Mutating a nanobody against a Burkholderia glumae DUF7668 protein

The target is a DUF7668 domain-containing protein from Burkholderia glumae, represented by this sequence: MTNADIKSAVSEIVSLLAREDFDALDRRGTLAAGSKESLKNFVADYLRGARRLSMPPPSTYDELDVYETPEPQRRRVDFDLWVDGERSDLTAQIYVEEAPSGTVSALLYDIRVL

Its binding site spans strands and neighboring loops, and mixes acidic side chains with arginines.

The binder is a 125-residue nanobody that starts as: QVQLQESGGGLVQPGGSLRLSCAASGFNFRHYVMSWVRQAPGEGREWVSYILRFSNVAYYADSVKGRFTIARDNVKNTLYLLMDSLKSDDTAVYYCARVSRDAYDYSSLLGIDVWGQGTQVTVSS

Here is the predicted structure of the unmutated complex.
């Protein structure tokens, strides 16, 4: 699994988050089971109604914060979400995994304040 | 190789002030919630304060609120604790602590994955 694969998988999830499109994230199977409403509510509480998630600068994908996991085919990415054009402490916890077929997929596991 | 090294402790009179520093090395400091914890003689460890990574949003134990200020410098990889209006019951070893990225309760000691060696603060008349 290459850095380009990780970048592509992460950017797809982040673009949907920037649109706050939790229904699309859920339909794609990119959310942990049963997590859509809790993630949506957590983000809404953080934003307090007036603020919106926004697209990160494209350069943020060149410096991803990537962690190893006990599973060698899986990486953890902690991605700081952008709010009204500014980097925030609202962080997406994403796992990127390569299947034996070489297919790369990603899961938005949680959204946290860090 | 991951290290937290505290400094700035010492002896001070009641009502005095001290500034503690914690130099971090061996990890990406700006990516972690950082915390101060203290241990008074004969007591368990007590969470004092934590600070988020970028927003500089800080939280304090009720016992120090209004008197202590936590701060961080992500360029210098340094955590600070400015202590004002010190009392005798602030006498303790003060530990710099890194909060695990897996932690959900930053005031819990269970979420700390790296500890400094501590610096002694003694408040006595």

Numbering runs sequentially along each chain and follows no antibody scheme. All structures and changes in binding here are computed, and none has been measured.

The binder's CDR1 loop lies by target Asp65, CDR2 faces Asp80 and Asp89, and CDR3 meets Arg76, Asp78 and Arg112. The target's last residue, Leu114, also sits in the site. Each design is made from, and compared with, the best so far, called the template.

If the binder undergoes R101L, its complex with the target is predicted to form less readily. In CDR3, Arg101 makes a salt bridge with target Asp78 and a hydrogen bond to Tyr67. A leucine side chain can do neither, which may explain the loss, although the variant cannot be placed reliably on the target. The starting design remains the template.

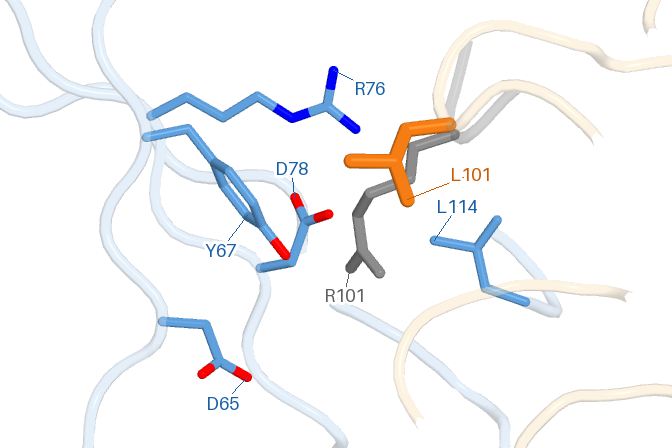
R101L is shown near target Tyr67, Arg76 and Asp78, with the old side chain gray, the new one orange and target residues blue. In every panel, a dashed line is a polar contact in that particular model; the text goes by what most predictions agree on, which may be fewer bonds.

Following H31R, predicted binding is enhanced. His31 in CDR1 hydrogen-bonds to target Asp65, whereas arginine packs against that aspartate and forms a salt bridge, so a positive charge probably suits this spot. CDR2 also gains contacts with target Asp89 and Leu114. This design becomes the template.

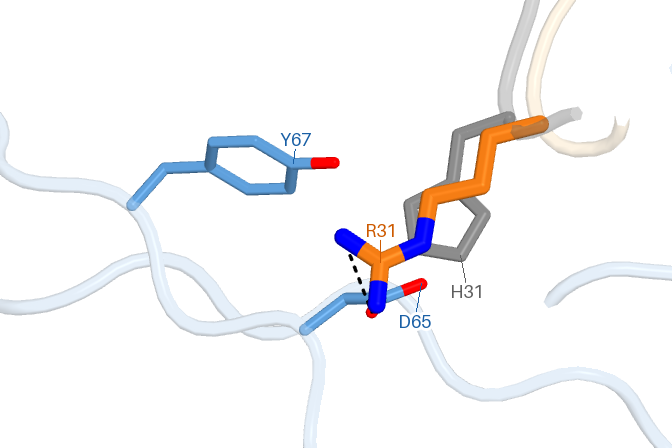
H31R is shown beside target Asp65 and Tyr67.

Per the model, R53V/S55N/Y104W greatly impairs recognition of the target. In the template's CDR2, Arg53 pairs with target Asp80 and hydrogen-bonds to Thr91 and the Leu114 backbone, while Ser55 bonds to target Asp89. In CDR3, Tyr104 rests against target Asp110 and Arg112. Valine cannot supply arginine's polar contacts, but with three mutations and no dependable structure, the cause stays open.

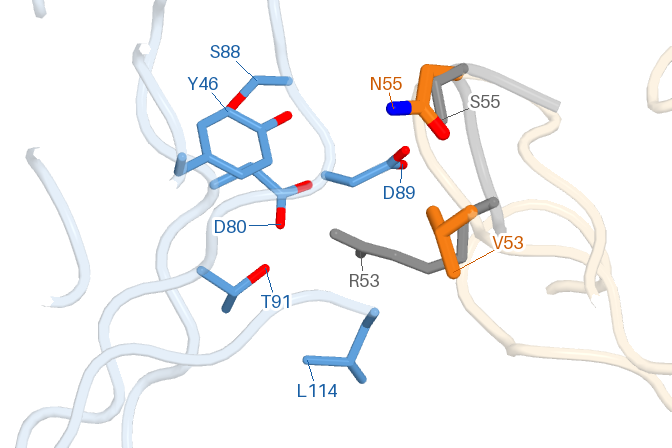
R53V and S55N are overlaid on the template's pose near target Asp80, Asp89, Thr91 and Leu114.

Computed affinity following R53Y/Y104W turns out far lower. Binder Ser55 is intact this time, yet the binding geometry is again uncertain. Tyrosine can donate a hydrogen bond but has no charge to offer target Asp80, and the bulkier tryptophan may add a cost of its own.

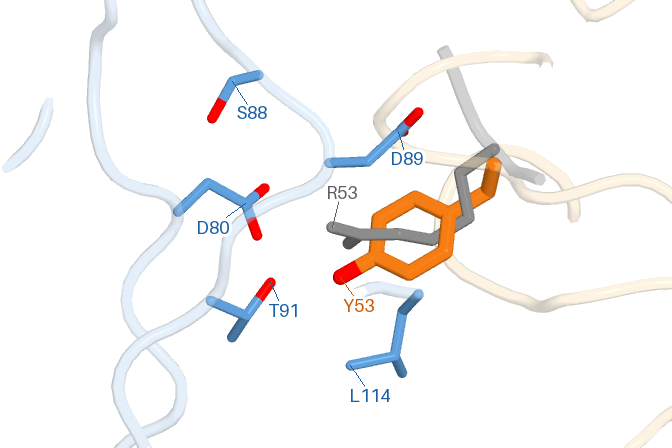
R53Y is overlaid on the template's pose near target Asp80, Thr91 and Leu114.

R53F alone is predicted to make the binder bind far worse. No clear pose emerges, but this design isolates position 53. Phenylalanine offers a packing surface without charge or hydrogen bonds, which suggests that the region around target Asp80 and Leu114 needs arginine's polar tip. The template keeps Arg53.

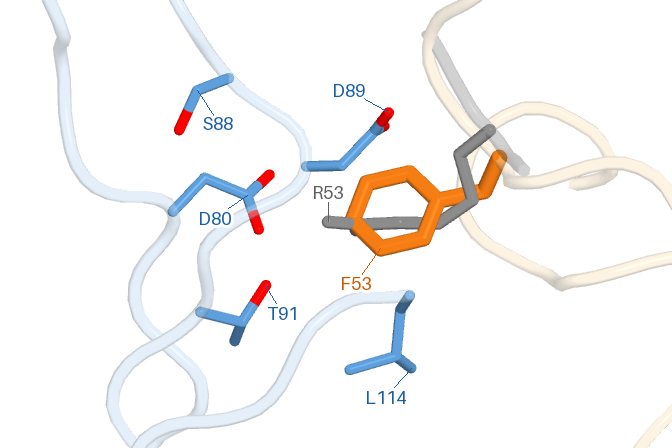
R53F is superimposed on the template's pose beside target Asp80, Thr91 and Leu114.

With V33E/S55N/Y106D, the complex is expected to form much less readily. In the template, Val33 of CDR1 touches target Leu114, and Tyr106 of CDR3 lies against target Val113 and bonds to its backbone. Placing carboxylates beside these nonpolar residues is plausibly costly, though the variant's orientation is unresolved and the three effects cannot be separated.

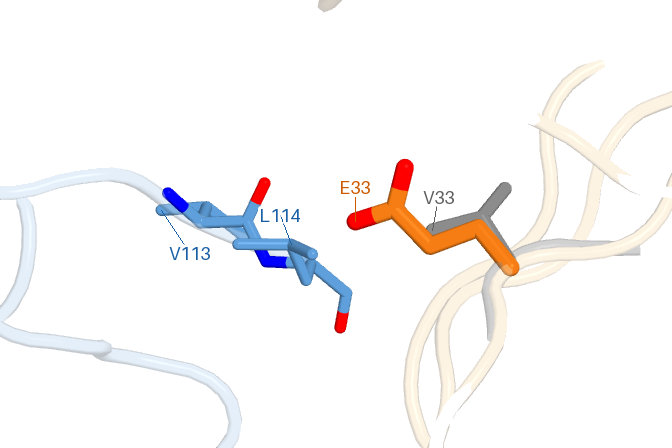
V33E is overlaid on the template's pose next to target Val113 and Leu114.

Following R31A/R101K, modelled binding is sharply reduced. Alanine cannot keep the salt bridge to target Asp65. Lysine retains a charge for target Asp78 but lacks arginine's flat guanidinium group, which can donate several hydrogen bonds. Either change could matter, and the predicted complex is too uncertain to say which.

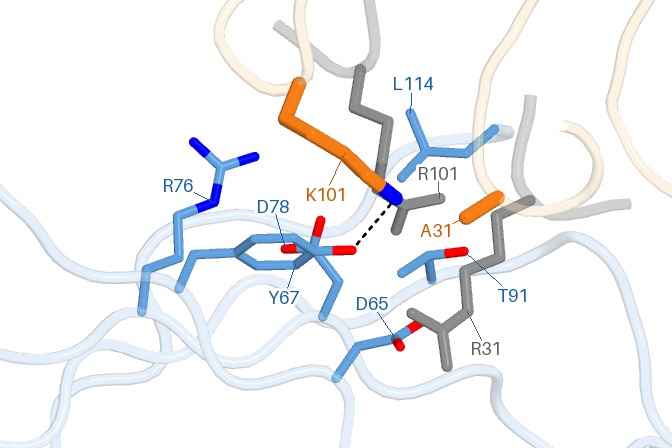
R31A and R101K are shown with target Asp65, Tyr67 and Asp78.

According to the model, R31K/R53H severely impairs recognition. No reliable pose is found. Lysine could in principle still pair with target Asp65, while histidine is short and mostly neutral, a poor partner for Asp80. That fits the result for R53F, without excluding a cost from R31K.

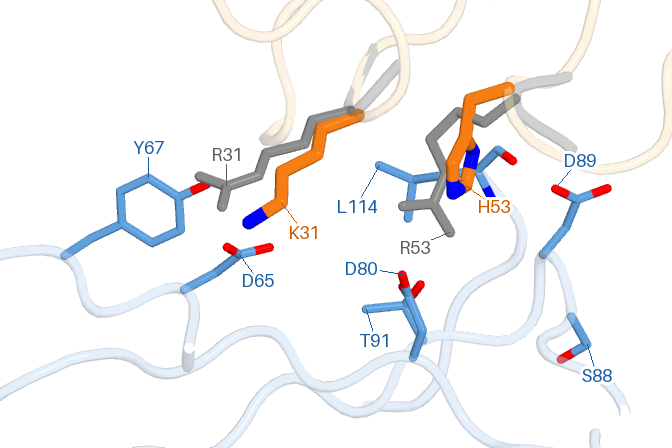
R31K and R53H are overlaid on the template's pose near target Asp65, Asp80 and Leu114.

Predicted affinity following R30N/Y104E turns out far higher. Arg30 in CDR1 sits close to the like-charged target Arg87, which the neutral asparagine only grazes. Binder Glu104 gives up tyrosine's packing and its hydrogen bond to target Asp110, keeping only marginal contact with Arg112. The gain may therefore be electrostatic, with less repulsion at one target arginine and an opposite charge near another, though neither mutation is tested alone. This design is the new template.

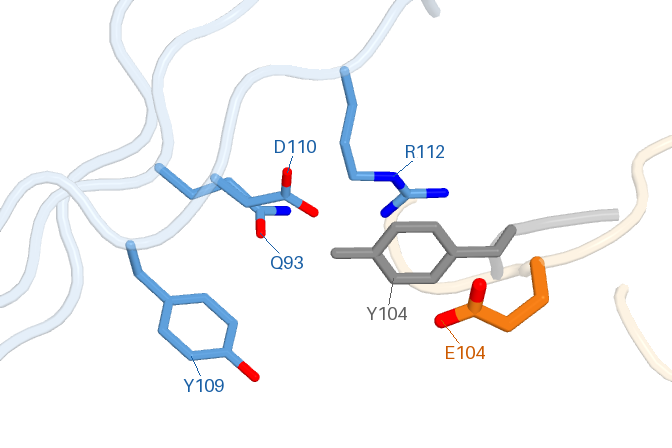
Y104E is shown with target Gln93, Tyr109, Asp110 and Arg112.

R31Q/R53M/R101K is computed to make the binder bind far worse. The three arginines it replaces pair with target Asp65, Asp80 and Asp78, respectively. Glutamine and methionine keep some length but no charge, and lysine changes the shape of the charged tip. Lost salt bridges are a likely cause, although there is no trustworthy structure to confirm it.

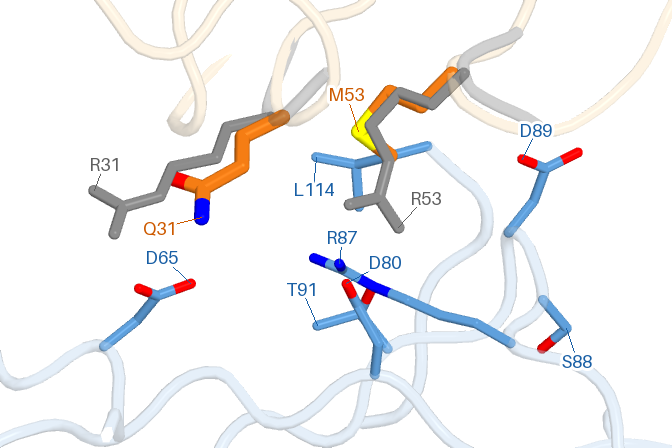
R31Q and R53M are superimposed on the template's pose near target Asp65, Asp80 and Leu114.

If the binder undergoes R31F, the complex is predicted to form much less readily. Phenylalanine still lies against target Asp65, but the salt bridge is gone, and binder Tyr106 loses its packing with target Leu114. Simply covering the aspartate appears to be no substitute for pairing with its charge.

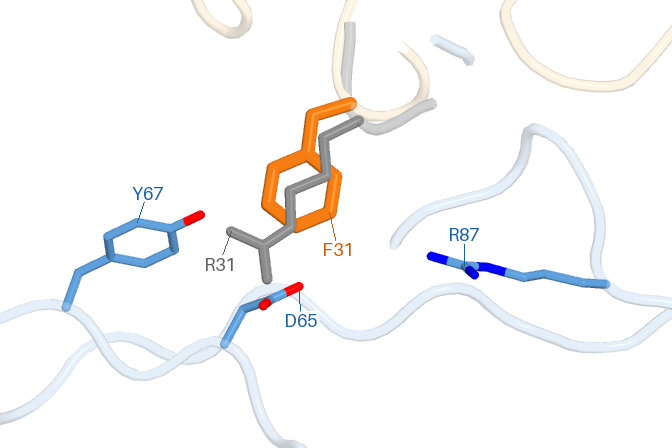
R31F is shown beside target Asp65, Tyr67 and Arg87.

Following F54R/R101W/Y106W, computed binding is greatly reduced. Phe54 in CDR2 lies along the target loop from Arg87 to Asp89, and an arginine there gains a salt bridge to Asp80 but approaches the positive Arg87. Binder Trp101 trades the salt bridge with target Asp78 for packing against Tyr67, Thr69 and Arg76. Binder Trp106 packs without tyrosine's hydrogen bonds. The new contacts apparently fail to repay the polar ones lost.

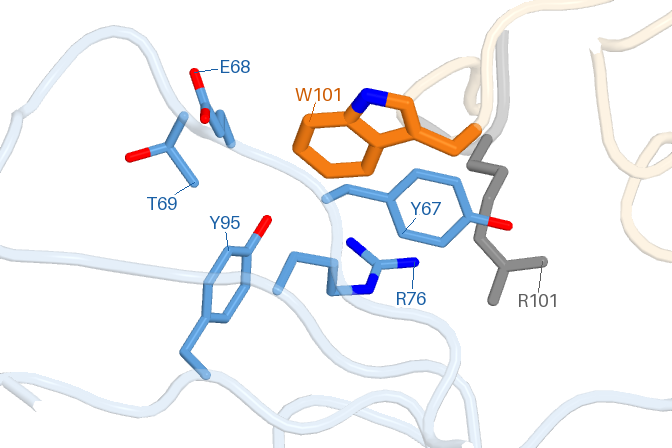
R101W is shown near target Tyr67, Thr69 and Arg76, with the template laid onto the variant's pose.

Per the model, N28K/R31N/N56G enhances recognition. Asn28 in CDR1 has no lasting contact with the target, but lysine there forms a salt bridge with target Asp65. Binder Asn31 hydrogen-bonds to the same aspartate in place of arginine's salt bridge. Asp65 thus keeps a positive partner and gains a neutral one, a plausible source of the improvement. Position 56 in CDR2 makes no stable contact before or after, so contacts cannot explain any part it plays. All three mutations enter the template.

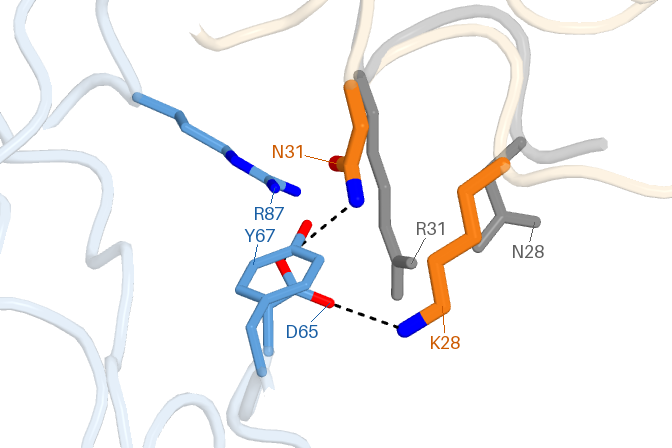
N28K and R31N are shown with target Asp65, Tyr67 and Arg87.

Modelled affinity following D102W/Y106W turns out far lower. In CDR3, Asp102 forms a salt bridge with target Arg76, and Tyr106 bonds to the backbone of target Val113. The tryptophans replace these with packing, one against Arg76 and the other against Arg112 and Leu114, and the contacts of binder Arg53 and Arg101 shift too. Again, bulk seems a poor exchange for matched polar groups.

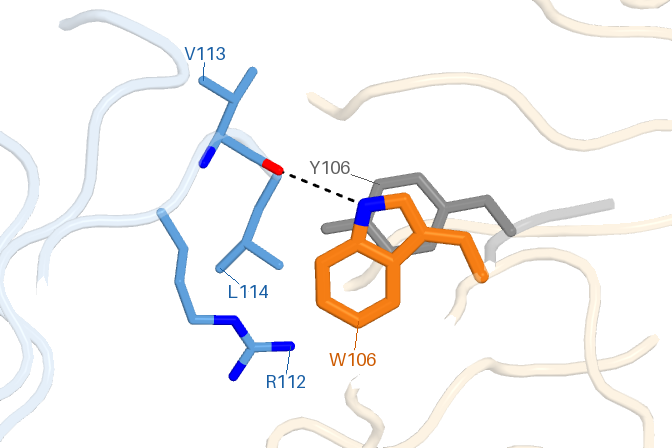
Y106W is shown against target Arg112, Val113 and Leu114.

V33W/R101N is expected to make the binder bind much worse. Tryptophan may crowd target Leu114 where the small valine fits, and asparagine lacks the charge and reach that arginine brings to target Asp78. Both ideas rest on the template's contacts, since the variant has no well-defined pose.

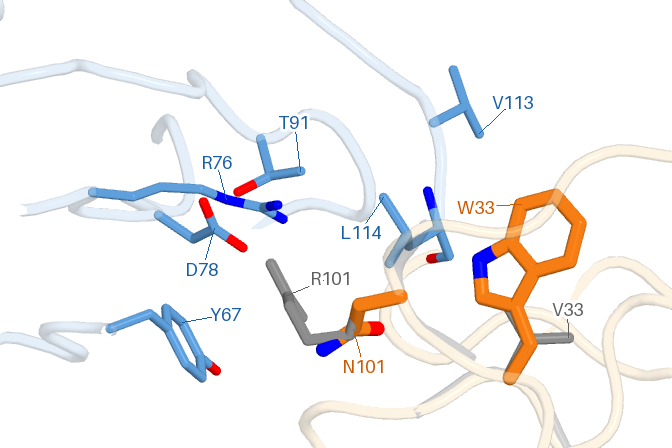
V33W and R101N are overlaid on the template's pose near target Asp78, Val113 and Leu114.

With S55N/Y106H, the complex is predicted to form less readily. Binder Asn55 preserves serine's hydrogen bonding to target Asp89. Binder His106 still touches target Leu114 but loses the bond to the Val113 backbone. That loss is the visible difference, though a cost from S55N cannot be ruled out. The template is unchanged.

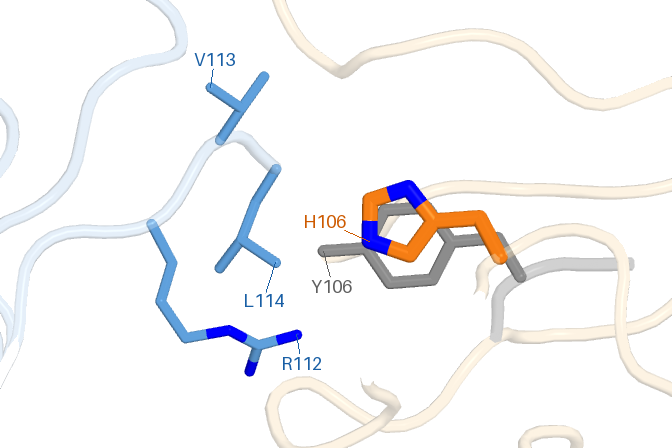
Y106H is shown beside target Arg112, Val113 and Leu114.

The best design overall carries N28K/R30N/H31N/N56G/Y104E relative to the start. Its interface is modelled with confidence, and it is predicted to bind far better than the starting nanobody.

Its sequence is: QVQLQESGGGLVQPGGSLRLSCAASGFKFNNYVMSWVRQAPGEGREWVSYILRFSGVAYYADSVKGRFTIARDNVKNTLYLLMDSLKSDDTAVYYCARVSRDAEDYSSLLGIDVWGQGTQVTVSS

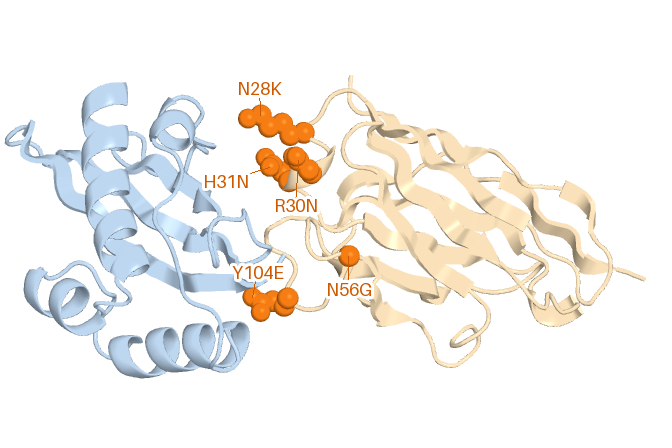
The final complex is shown with the target pale blue, the binder pale orange and the side chains that differ from the start as orange spheres.

The predictions favor a binder that matches this target's charges locally. Arg53 and Arg101 appear to anchor the interface at target Asp80 and Asp78, and every design that replaces either fares worse. Target Asp65 is best served by a positive partner in CDR1, either Arg31 or, in the best design, Lys28 supported by Asn31. Near the target's arginines, the favored binder residues are neutral or acidic: Asn30 by Arg87, Asp102 by Arg76 and Glu104 toward Arg112.

Around these charges, the favored binder keeps the aliphatic Val33 and Leu52 against target Leu114, Phe54 and Ser55 on the Asp89 loop, and Tyr106 bonded to the Val113 backbone, although none of these is tested alone. The predictions argue against leaving the target's central aspartates without a charged partner, placing acids beside its nonpolar chain end, and trading salt bridges or hydrogen bonds for aromatic bulk.